Substitutions in an antibody Fv modelled against an MqsA-type zinc finger protein

A tyrosine in one of the target's strands lay at the heart of the site, flanked by a cysteine-bearing loop and a glutamate-rich helix. The target was a bacterial MqsA-type zinc finger domain-containing protein, and the binder an antibody Fv with heavy (HC) and light (LC) chains. All structures and outcomes below were computed, and no affinity was measured.

Target sequence: MKYIDEKCAVCGGQMIEKKVEKLLRGGKNMASVNVTAEVCLHCGERFYSPQIIERFEEIELELEREKTQNFQMVGHAFQIAF

Starting design: VH: QVQLQESGPGLVKPSETLSLTCTVSGGSVSRSVSYLGWIRQPPGKGLEWIGSIYLSGSPSYNPSLKSRVTISVDTSKNQFSLKMNSMTAADTAVYYCARMKFSDRVFGNGKLTWLVAYWGQGTLVTVSS VL: QSALTQPPSVSGAPGQRVAISCTGSSANIGAGYSVHWYQQLPRTAPKLLIYGNNRRASGVPDRFSGSQSGTSASLVITGLQPEDEADYFCQSQDSRLRVLVFGTGTKVTVL

Folding the sequences together gives this model.
């Protein structure tokens, strides 16, 4: 566990650096990516680098345009009627 | 504990160049999860984002100011700077340096928005002949 | 360049409720970008007040609350106190240029 000296910008809690799963949506498609983020142990807020943010936006666009042939299929998502 | 402090002249003559420096303490200008930026506030008016820079990379600028603005980072002094050319009376303002982050909720389903996490104390720059 | 529109001023007596609107467009708030709010006490730098539409920053009393709907956001102060007299700014992001966008600002006066 790698503690970050800078406190959480929104709640003042202790920060750590860790890999997190981010779910991205584009159109009817979703993808999961694992990235390094700074995470608050108190409130759970995540902070990402601008380079990771740019990659997220690229992936969301690829998902929307169904340019997913190089993505690994991992399962199915279902819509449940209530 | 991150603190930001602006330094530079409080008075600039018309047509000259403003040069401001922001010194960062309790943190590094080289942090991977944040932008460094400048925001100004004319007296009695609102806030205007001037520009931001990520590490020592290419900065982003407010399109209305882009032709006159340069932001740079000096990692050896843990500082970043603003230069703004061709100053006029309309540029009289309090200038803030800032540290900004992209914030995300737990389980991150919304679109990420710049958060201005830390503000300097502000320095008044007056443009007068 | 579009700004987020706020009323120039609102006022209320101590103990009353005031609301500040923040009107954006489909290019910012309406595109799903969250809204942050900053409080600027007289002659001080702005300070984060509400983030992520509705979450209070550290040390902010629960009489401050935020919300977002459609292309607009709102900051509400209940139980208005004299120390709440300040300027309040909303802020979001423009999807076209990833440019930081501030609201026009609202002065809250406590009568």
């Amino acid at each position: 566990m790698k503690y970050i000296d800078e406190k959480c910008a929104v709640c003042g809690g202790q920060m750590i650096e860790k890999k997190v799963e981010k779910l991205l949506r584009g159109g009817k498609n979703m993808a999961s990516v694992n990235v390094t983020a700074e995470v608050c142990l108190h409130c759970g807020e995540r902070f990402y680098s601008p380079q990771i943010i740019e990659r997220f936006e690229e992936i969301e666009l690829e998902l929307e345009r169904e340019k997913t042939q190089n993505f690994q299929m991992v399962g199915h998502a279902f819509q449940i009627a209530f | 504990q991150v603190q930001l402090q602006e330094s530079g002249p409080g008075l600039v003559k018309p047509s000259e160049t403003l040069s401001l420096t922001c010194t960062v303490s309790g943190g590094s200008v080289s942090r991977s999860v944040s932008y460094l930026g400048w925001i100004r506030q004319p007296p009695g008016k609102g806030l205007e984002w001037i520009g931001s820079i990520y590490l020592s990379g290419s900065p982003s600028y407010n399109p209305s100011l882009k032709s006159r603005v340069t932001i740079s980072v000096d990692t050896s002094k843990n500082q970043f700077s603003l230069k703004m050319n061709s100053m006029t009376a309309a540029d009289t303002a309090v200038y803030y340096c800032a540290r900004m982050k992209f914030s995300d909720r737990v389980f991150g389903n919304g679109k990420l928005t710049w958060l201005v996490a830390y503000w300097g104390q502000g320095t008044l720059v007056t443009v007068s002949s | 360049q579009s700004a987020l529109t706020q009323p120039p001023s609102v006022s209320g007596a101590p103990g009353q409720r005031v609301a500040i609107s923040c009107t954006g467009s489909s290019a910012n708030i309406g595109a799903g970008y969250s809204v942050h709010w900053y409080q600027q006490l007289p002659r001080t730098a702005p300070k984060l007040l509400i983030y992520g539409n509705n979450r209070r920053a550290s040390g902010v009393p629960d009489r401050f609350s935020g919300s977002q709907s459609g292309t607009s956001a709102s900051l509400v102060i209940t139980g208005l106190q004299p120390e709440d007299e300040a300027d309040y700014f909303c802020q979001s992001q423009d999807s076209r240029l990833r440019v930081l966008v501030f609201g026009t600002g609202t002065k809250v006066t406590v009568l």

Numbering is sequential along each chain, and residues without an HC or LC prefix are the target's. At the start, CDR-H3 lay along the strand ending at Tyr48, with HC Phe102 and HC Asp104 hydrogen-bonded to its backbone. HC Arg31, HC Arg99 and HC Lys101 formed salt bridges with Glu6, while the light chain covered Val10. Each variant was compared with the incumbent, the best design up to that point.

(1) HC Ser103→His altered a CDR-H3 residue that rested against Glu45 and Phe47. Predicted binding was essentially unchanged, and the starting design remained the incumbent. Histidine kept both contacts and hydrogen-bonded to Glu45, but HC Asp104 lost its backbone hydrogen bond to that residue, so gain and loss may have cancelled.

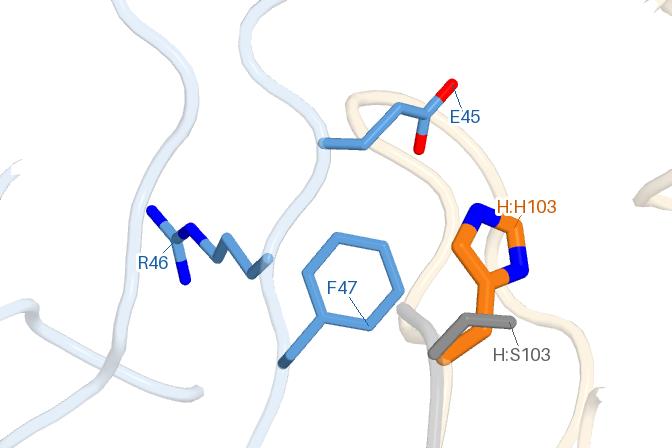
HC Ser103→His is shown beside Glu45, Arg46 and Phe47, with the old side chain gray, the new one orange and target residues blue. Here and below, any dashes link polar atoms that lie close in one sampled model; the description keeps to bonds found in a majority of the models.

(2) HC Val33→Arg/LC Arg98→Ser replaced a CDR-H1 valine lying against Glu38 and Tyr48 and a CDR-L3 arginine paired with Glu57. The variant was predicted to bind worse and was dropped. No reliable pose emerged, leaving its contacts unknown. Crowding near Tyr48 and removal of the salt bridge were both plausible causes.

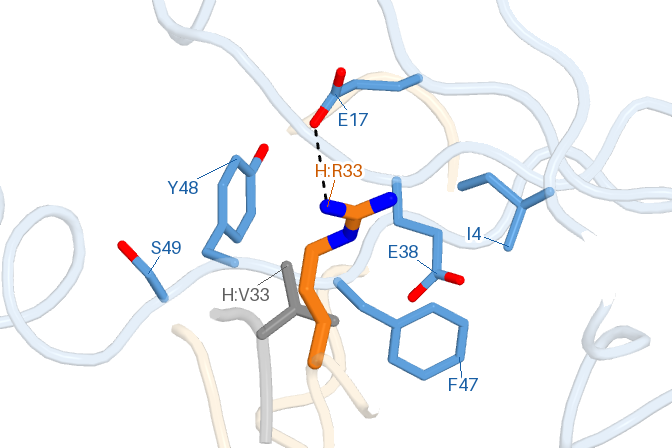
HC Val33→Arg is shown with nearby Glu38, Phe47 and Tyr48.

(3) LC Ala57→Pro changed a CDR-L2 residue that only grazed Val10. It was predicted to improve binding, and this variant became the incumbent. Proline sat against Val10, where its ring probably supplied more nonpolar surface and steadied the loop. Elsewhere, HC Val33 reached Ser49, and hydrogen bonds appeared from HC Tyr54 to Glu54 and from LC Tyr51 to Glu45.

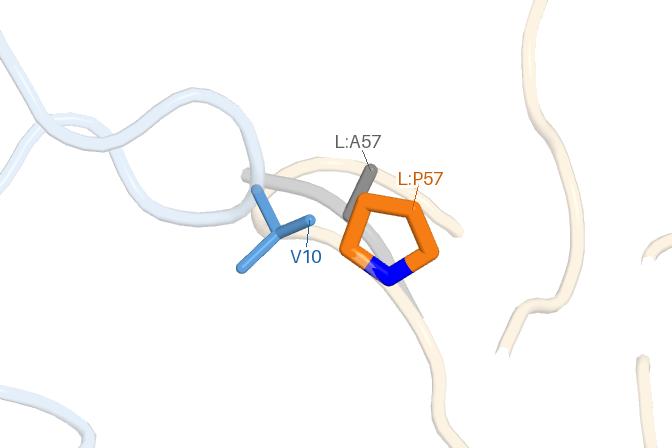
LC Ala57→Pro is shown next to Val10.

(4) HC Tyr54→Gly removed a CDR-H2 side chain that leaned on Pro50 and Gln51 and hydrogen-bonded to Glu54. The predicted effect was neutral, and the incumbent stood. Glycine scarcely reached Pro50, and both the HC Arg31 bridge to Glu6 and the HC Val33 contact with Ser49 disappeared. The tyrosine apparently contributed less than its contacts suggested.

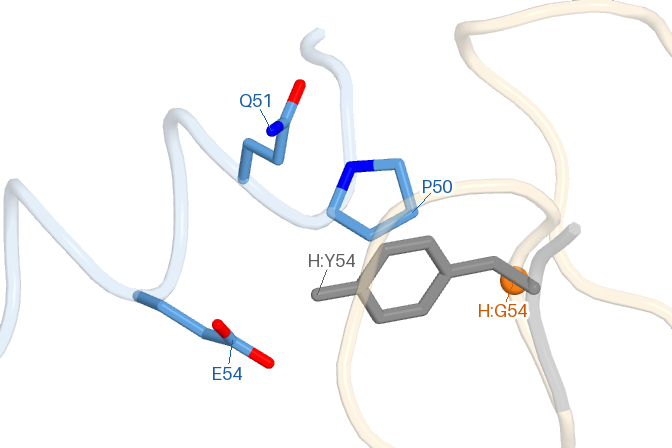
HC Tyr54→Gly is shown with Pro50, Gln51 and Glu54.

(5) HC Gly27→Lys/HC Ser56→Asp placed charges at two peripheral positions, one in CDR-H1 just within reach of Glu6, the other in CDR-H2 brushing Gln51. The pair came out far behind in the prediction and was rejected. Lysine found no lasting partner, and aspartate remained marginal to Gln51. The salt bridges from HC Arg31 to Glu6 and HC Arg105 to Glu45 were lost, as was the HC Tyr54 bond to Glu54, suggesting a wider disturbance that could not be assigned to either substitution.

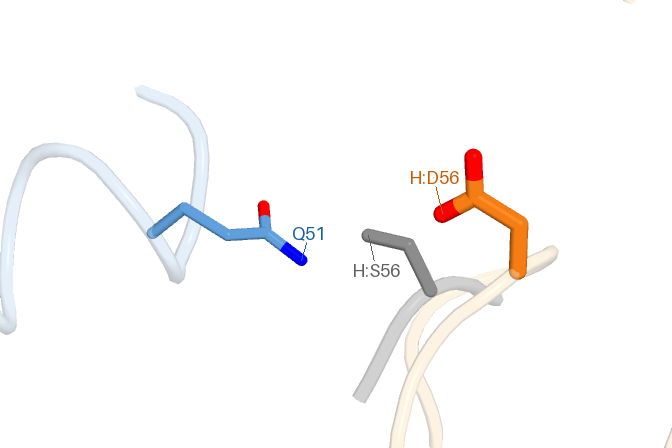
HC Ser56→Asp is shown near Gln51.

(6) LC Leu97→Ala shortened a CDR-L3 side chain in contact with Glu54. The variant came out about level in the prediction, so leucine stayed. Alanine no longer held any contact with the target, which implied that a nonpolar touch on this charged helix residue was worth little.

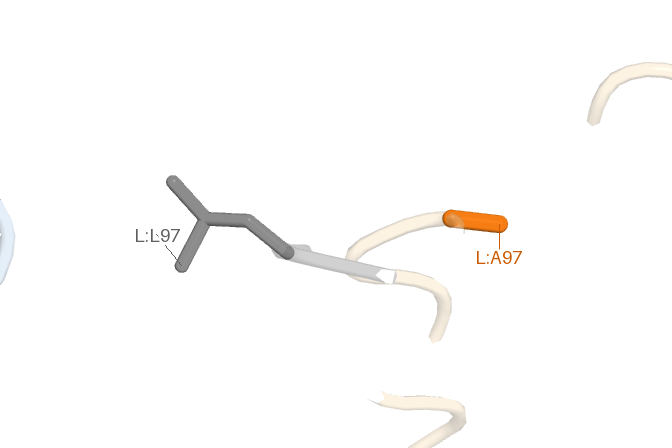
LC Leu97→Ala is shown with the old binder laid onto the new pose and no target residue close enough to draw.

(7) HC Arg31→Lys/HC Ala117→Leu exchanged the arginine bridging Glu6 and Glu38 and enlarged a CDR-H3 alanine at the fringe of Ala9. Predicted binding was greatly reduced, and neither substitution was kept. Lysine made no persistent contact, while leucine pressed against Ala9. HC Lys101 gained a bridge to Glu38, but HC Tyr54 lost its bond to Glu54 and HC Ser103 no longer rested on Glu45. The bulkier leucine may have displaced CDR-H3, although it was not tested alone.

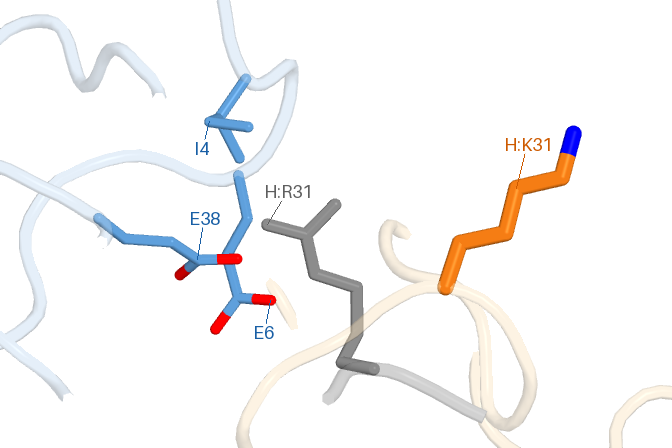
HC Arg31→Lys is shown with Ile4, Glu6 and Glu38.

(8) LC Ser58→Asp modified a CDR-L2 residue that made a backbone hydrogen bond with Val10 and lay against Cys11. The predicted effect was negative, and serine was retained. Both contacts survived, so they did not explain the result. A carboxylate may be poorly suited to the cysteine loop of an already acidic target.

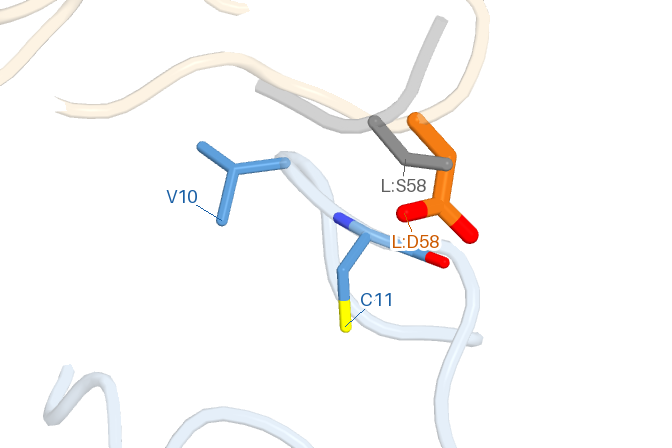
LC Ser58→Asp is shown beside Val10 and Cys11.

(9) HC Ser103→Tyr/LC Tyr51→Lys changed two residues hydrogen-bonded to Glu45; the serine also touched Phe47, and the framework tyrosine covered Val10. Together they were predicted to impair binding and were discarded. Lysine formed a salt bridge with Glu45 but left Val10, and the new tyrosine made no stable contact. HC Arg105 lost its hold on Glu45 and the Cys43 backbone. One bridge thus seemed to replace another at the expense of packing.

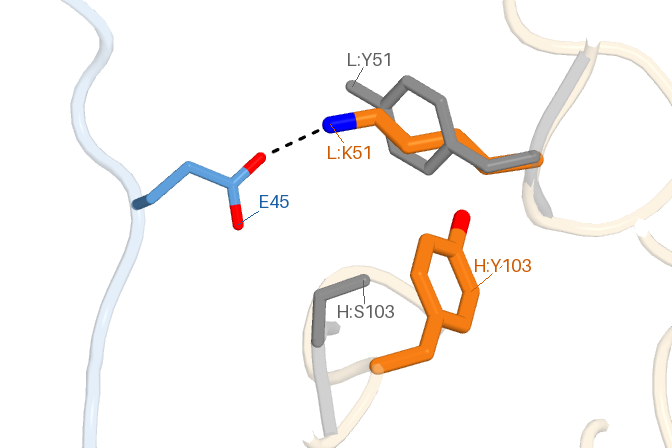
LC Tyr51→Lys/HC Ser103→Tyr is shown near Glu45, with the old binder laid onto the new pose.

(10) HC Tyr118→His/LC Ser58→Tyr replaced a CDR-H3 tyrosine resting on Ala9 and the serine adjoining Val10 and Cys11. This variant was predicted to bind worse and was set aside. LC Tyr58 preserved the serine's contacts, but histidine left Ala9 and only skimmed Glu6, and the HC Arg105 bridge to Glu45 was lost. Reduced cover of Ala9 or extra bulk at LC 58 could each have contributed.

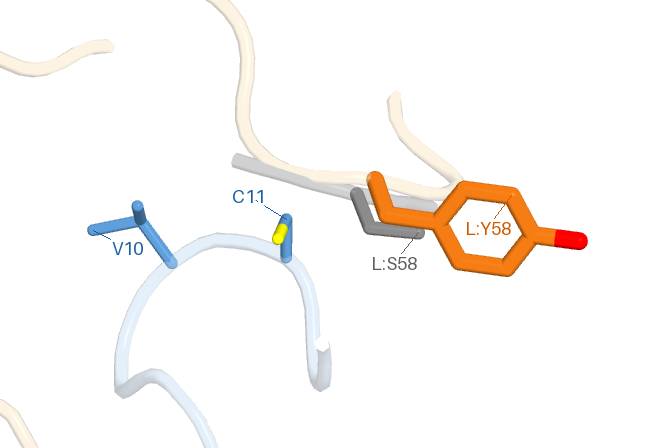
LC Ser58→Tyr is shown beside Val10 and Cys11.

(11) HC Ser32→Arg/HC Tyr118→Thr altered a CDR-H1 serine on the margin of Ser49 and Pro50, along with the tyrosine over Ala9. The incumbent was kept, as the pair came out behind in the prediction. Arginine gained a salt bridge to Glu17, whereas threonine had no consistent contact. HC Tyr54 switched its hydrogen bond from Glu54 to Gln51, and HC Val33 left Ser49. Both variants that replaced HC Tyr118 lost its Ala9 contact, hinting at a role for the large ring, though neither isolated it.

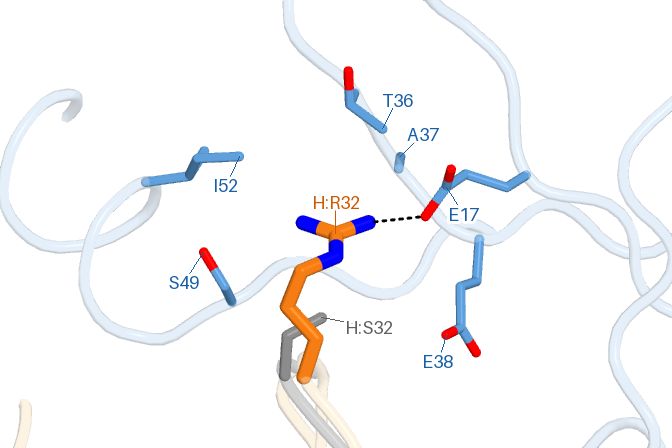
HC Ser32→Arg is shown among Glu17, Glu38 and Ser49.

(12) HC Gly27→Met added an uncharged side chain where glycine had only just reached Glu6. Predicted binding was reduced, and glycine stayed. Methionine came no closer to a firm contact. HC Asp104 gained packing with Arg46, but HC Val33 lost Tyr48, and HC Arg105 lost its Cys43 hydrogen bond and its packing with Glu45. Taken with variant 5, this suggested that CDR-H1 relied on the backbone freedom of glycine.

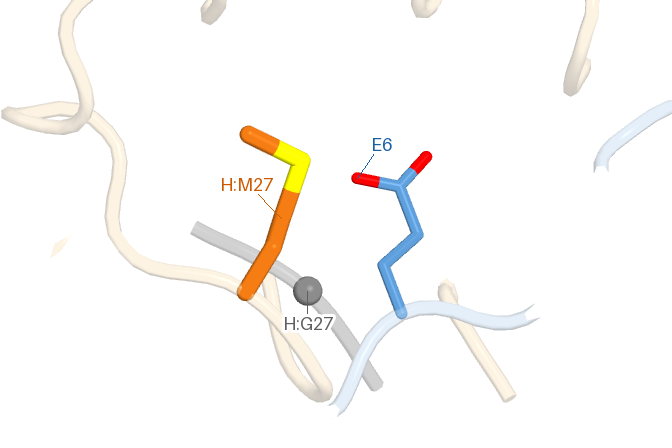
HC Gly27→Met is shown near Glu6.

(13) HC Arg31→Ser/HC Tyr54→Asp removed the arginine paired with Glu6 and Glu38 and the tyrosine spanning Pro50, Gln51 and Glu54. The pair came out ahead in the prediction and became the incumbent. Serine had no sustained contact, and aspartate touched only Pro50. HC Val33 left Ser49, and LC Arg98 lost a bridge to Glu54. These contacts did not account for the gain, and neither substitution could be credited alone. The result did suggest that lost arginine bridges were not enough to explain variant 7.

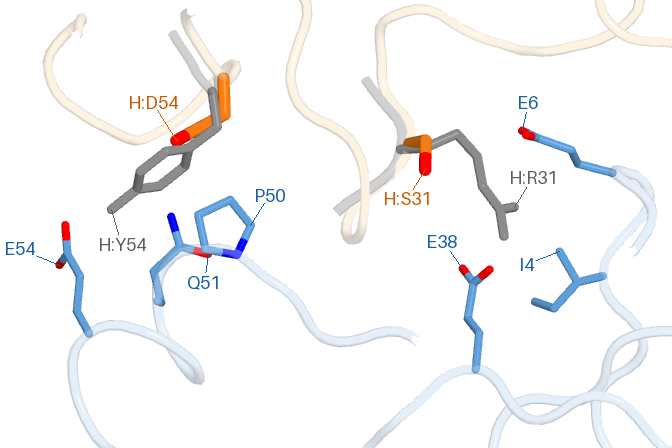
HC Tyr54→Asp/HC Arg31→Ser is shown with Glu6, Glu38, Pro50, Gln51 and Glu54.

(14) HC Gly108→Ser changed a CDR-H3 residue that had no regular contact with the target. Predicted binding stayed about the same, and the substitution was not adopted. Serine likewise stayed clear of the target, so this part of the loop probably had room for a small side chain.

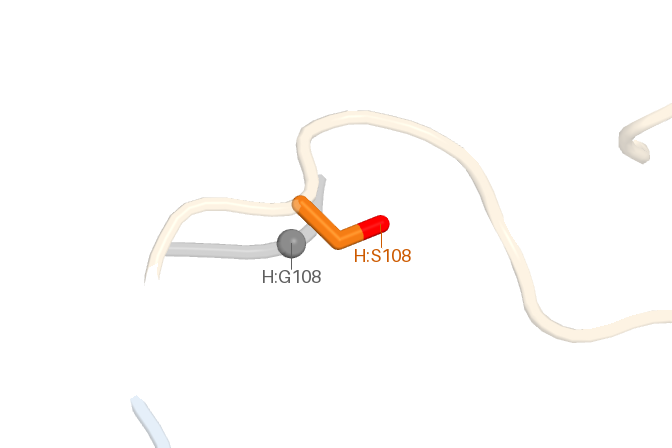
HC Gly108→Ser is shown with no target residue close enough to draw.

(15) HC Val106→Glu/HC Leu115→Met replaced two CDR-H3 residues, a valine against Arg46 and a leucine that hardly reached Val10. The predicted effect was positive, and both were carried forward. Glutamate kept the contact with Arg46, without forming a salt bridge, and methionine settled against Val10. A more flexible nonpolar chain and a negative charge near the arginine could both have helped.

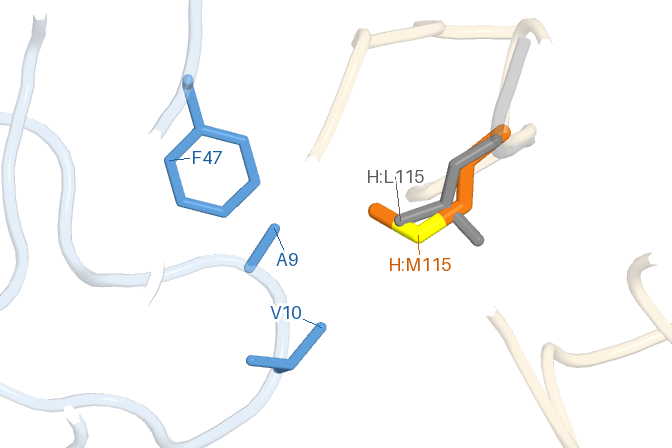
HC Leu115→Met is shown with Ala9, Val10 and Phe47.

(16) HC Asp104→Arg/HC Met115→Leu reversed the charge of a central CDR-H3 residue and restored the leucine near Val10. The aspartate had bridged Lys22 and hydrogen-bonded to Glu45, Arg46 and Tyr48. The variant was predicted to bind far worse and was rejected. Arginine kept the Arg46 backbone bond and gained a bridge to Glu60, but it lay close to the positive Lys22 and lost the bonds to Glu45 and Tyr48. Leucine lost contact with Val10, HC Leu112 left Tyr48, and LC Tyr33 lost a hydrogen bond to Glu57. Repulsion from Lys22 was a likely contributor, although the two substitutions were not separated.

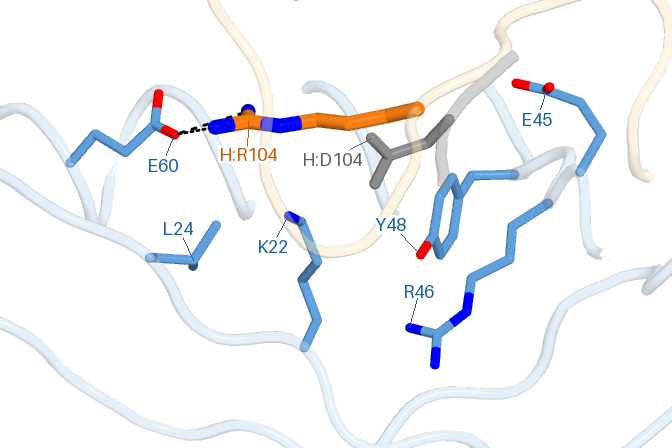
HC Asp104→Arg is shown with Lys22, Arg46, Tyr48 and Glu60.

The best design overall was variant 15, carrying HC Arg31→Ser/HC Tyr54→Asp/HC Val106→Glu/HC Leu115→Met/LC Ala57→Pro. It was predicted to bind far better than the starting design, with a confidently modelled interface.

Final design: VH: QVQLQESGPGLVKPSETLSLTCTVSGGSVSSSVSYLGWIRQPPGKGLEWIGSIDLSGSPSYNPSLKSRVTISVDTSKNQFSLKMNSMTAADTAVYYCARMKFSDREFGNGKLTWMVAYWGQGTLVTVSS VL: QSALTQPPSVSGAPGQRVAISCTGSSANIGAGYSVHWYQQLPRTAPKLLIYGNNRRPSGVPDRFSGSQSGTSASLVITGLQPEDEADYFCQSQDSRLRVLVFGTGTKVTVL

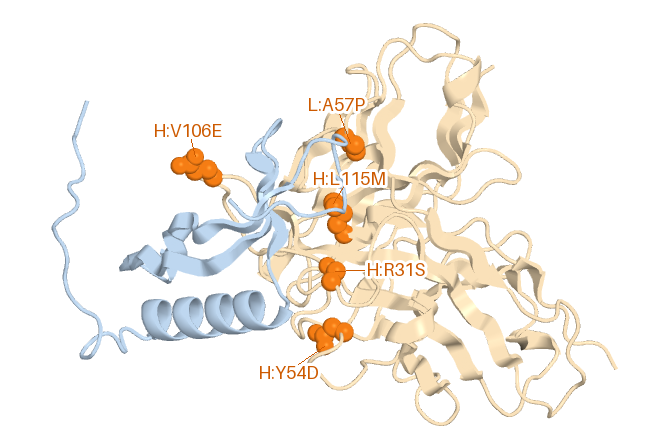
The final complex is shown with the target pale blue, the binder pale orange and side chains that differ from the start as orange spheres.

For this target, the predictions favored a CDR-H3 paired with the Glu45 to Tyr48 strand, with an aspartate at HC 104 facing Lys22 and nonpolar HC Val33, HC Phe102 and HC Leu112 around Tyr48 and Ile53. They also favored nonpolar cover of Val10 and Ala9, supplied by LC Pro57, HC Met115, LC Tyr51 and HC Tyr118; only the proline's benefit was shown in isolation. Basic residues met the acidic surface, with HC Arg99 and HC Lys101 at Glu6, HC Arg105 at Glu45, HC Lys111 at Glu60 and LC Arg98 at Glu54. Large side chains at HC 31, HC 54 and LC 97 appeared dispensable.

The predictions argued against replacing HC Gly27 or LC Ser58 and, less directly, against positive charge beside Lys22 or added bulk at HC 33 and HC 117. No variant that introduced a lysine or arginine came out ahead in the prediction, even when a new salt bridge formed, so the target's acidity alone was a poor guide to design.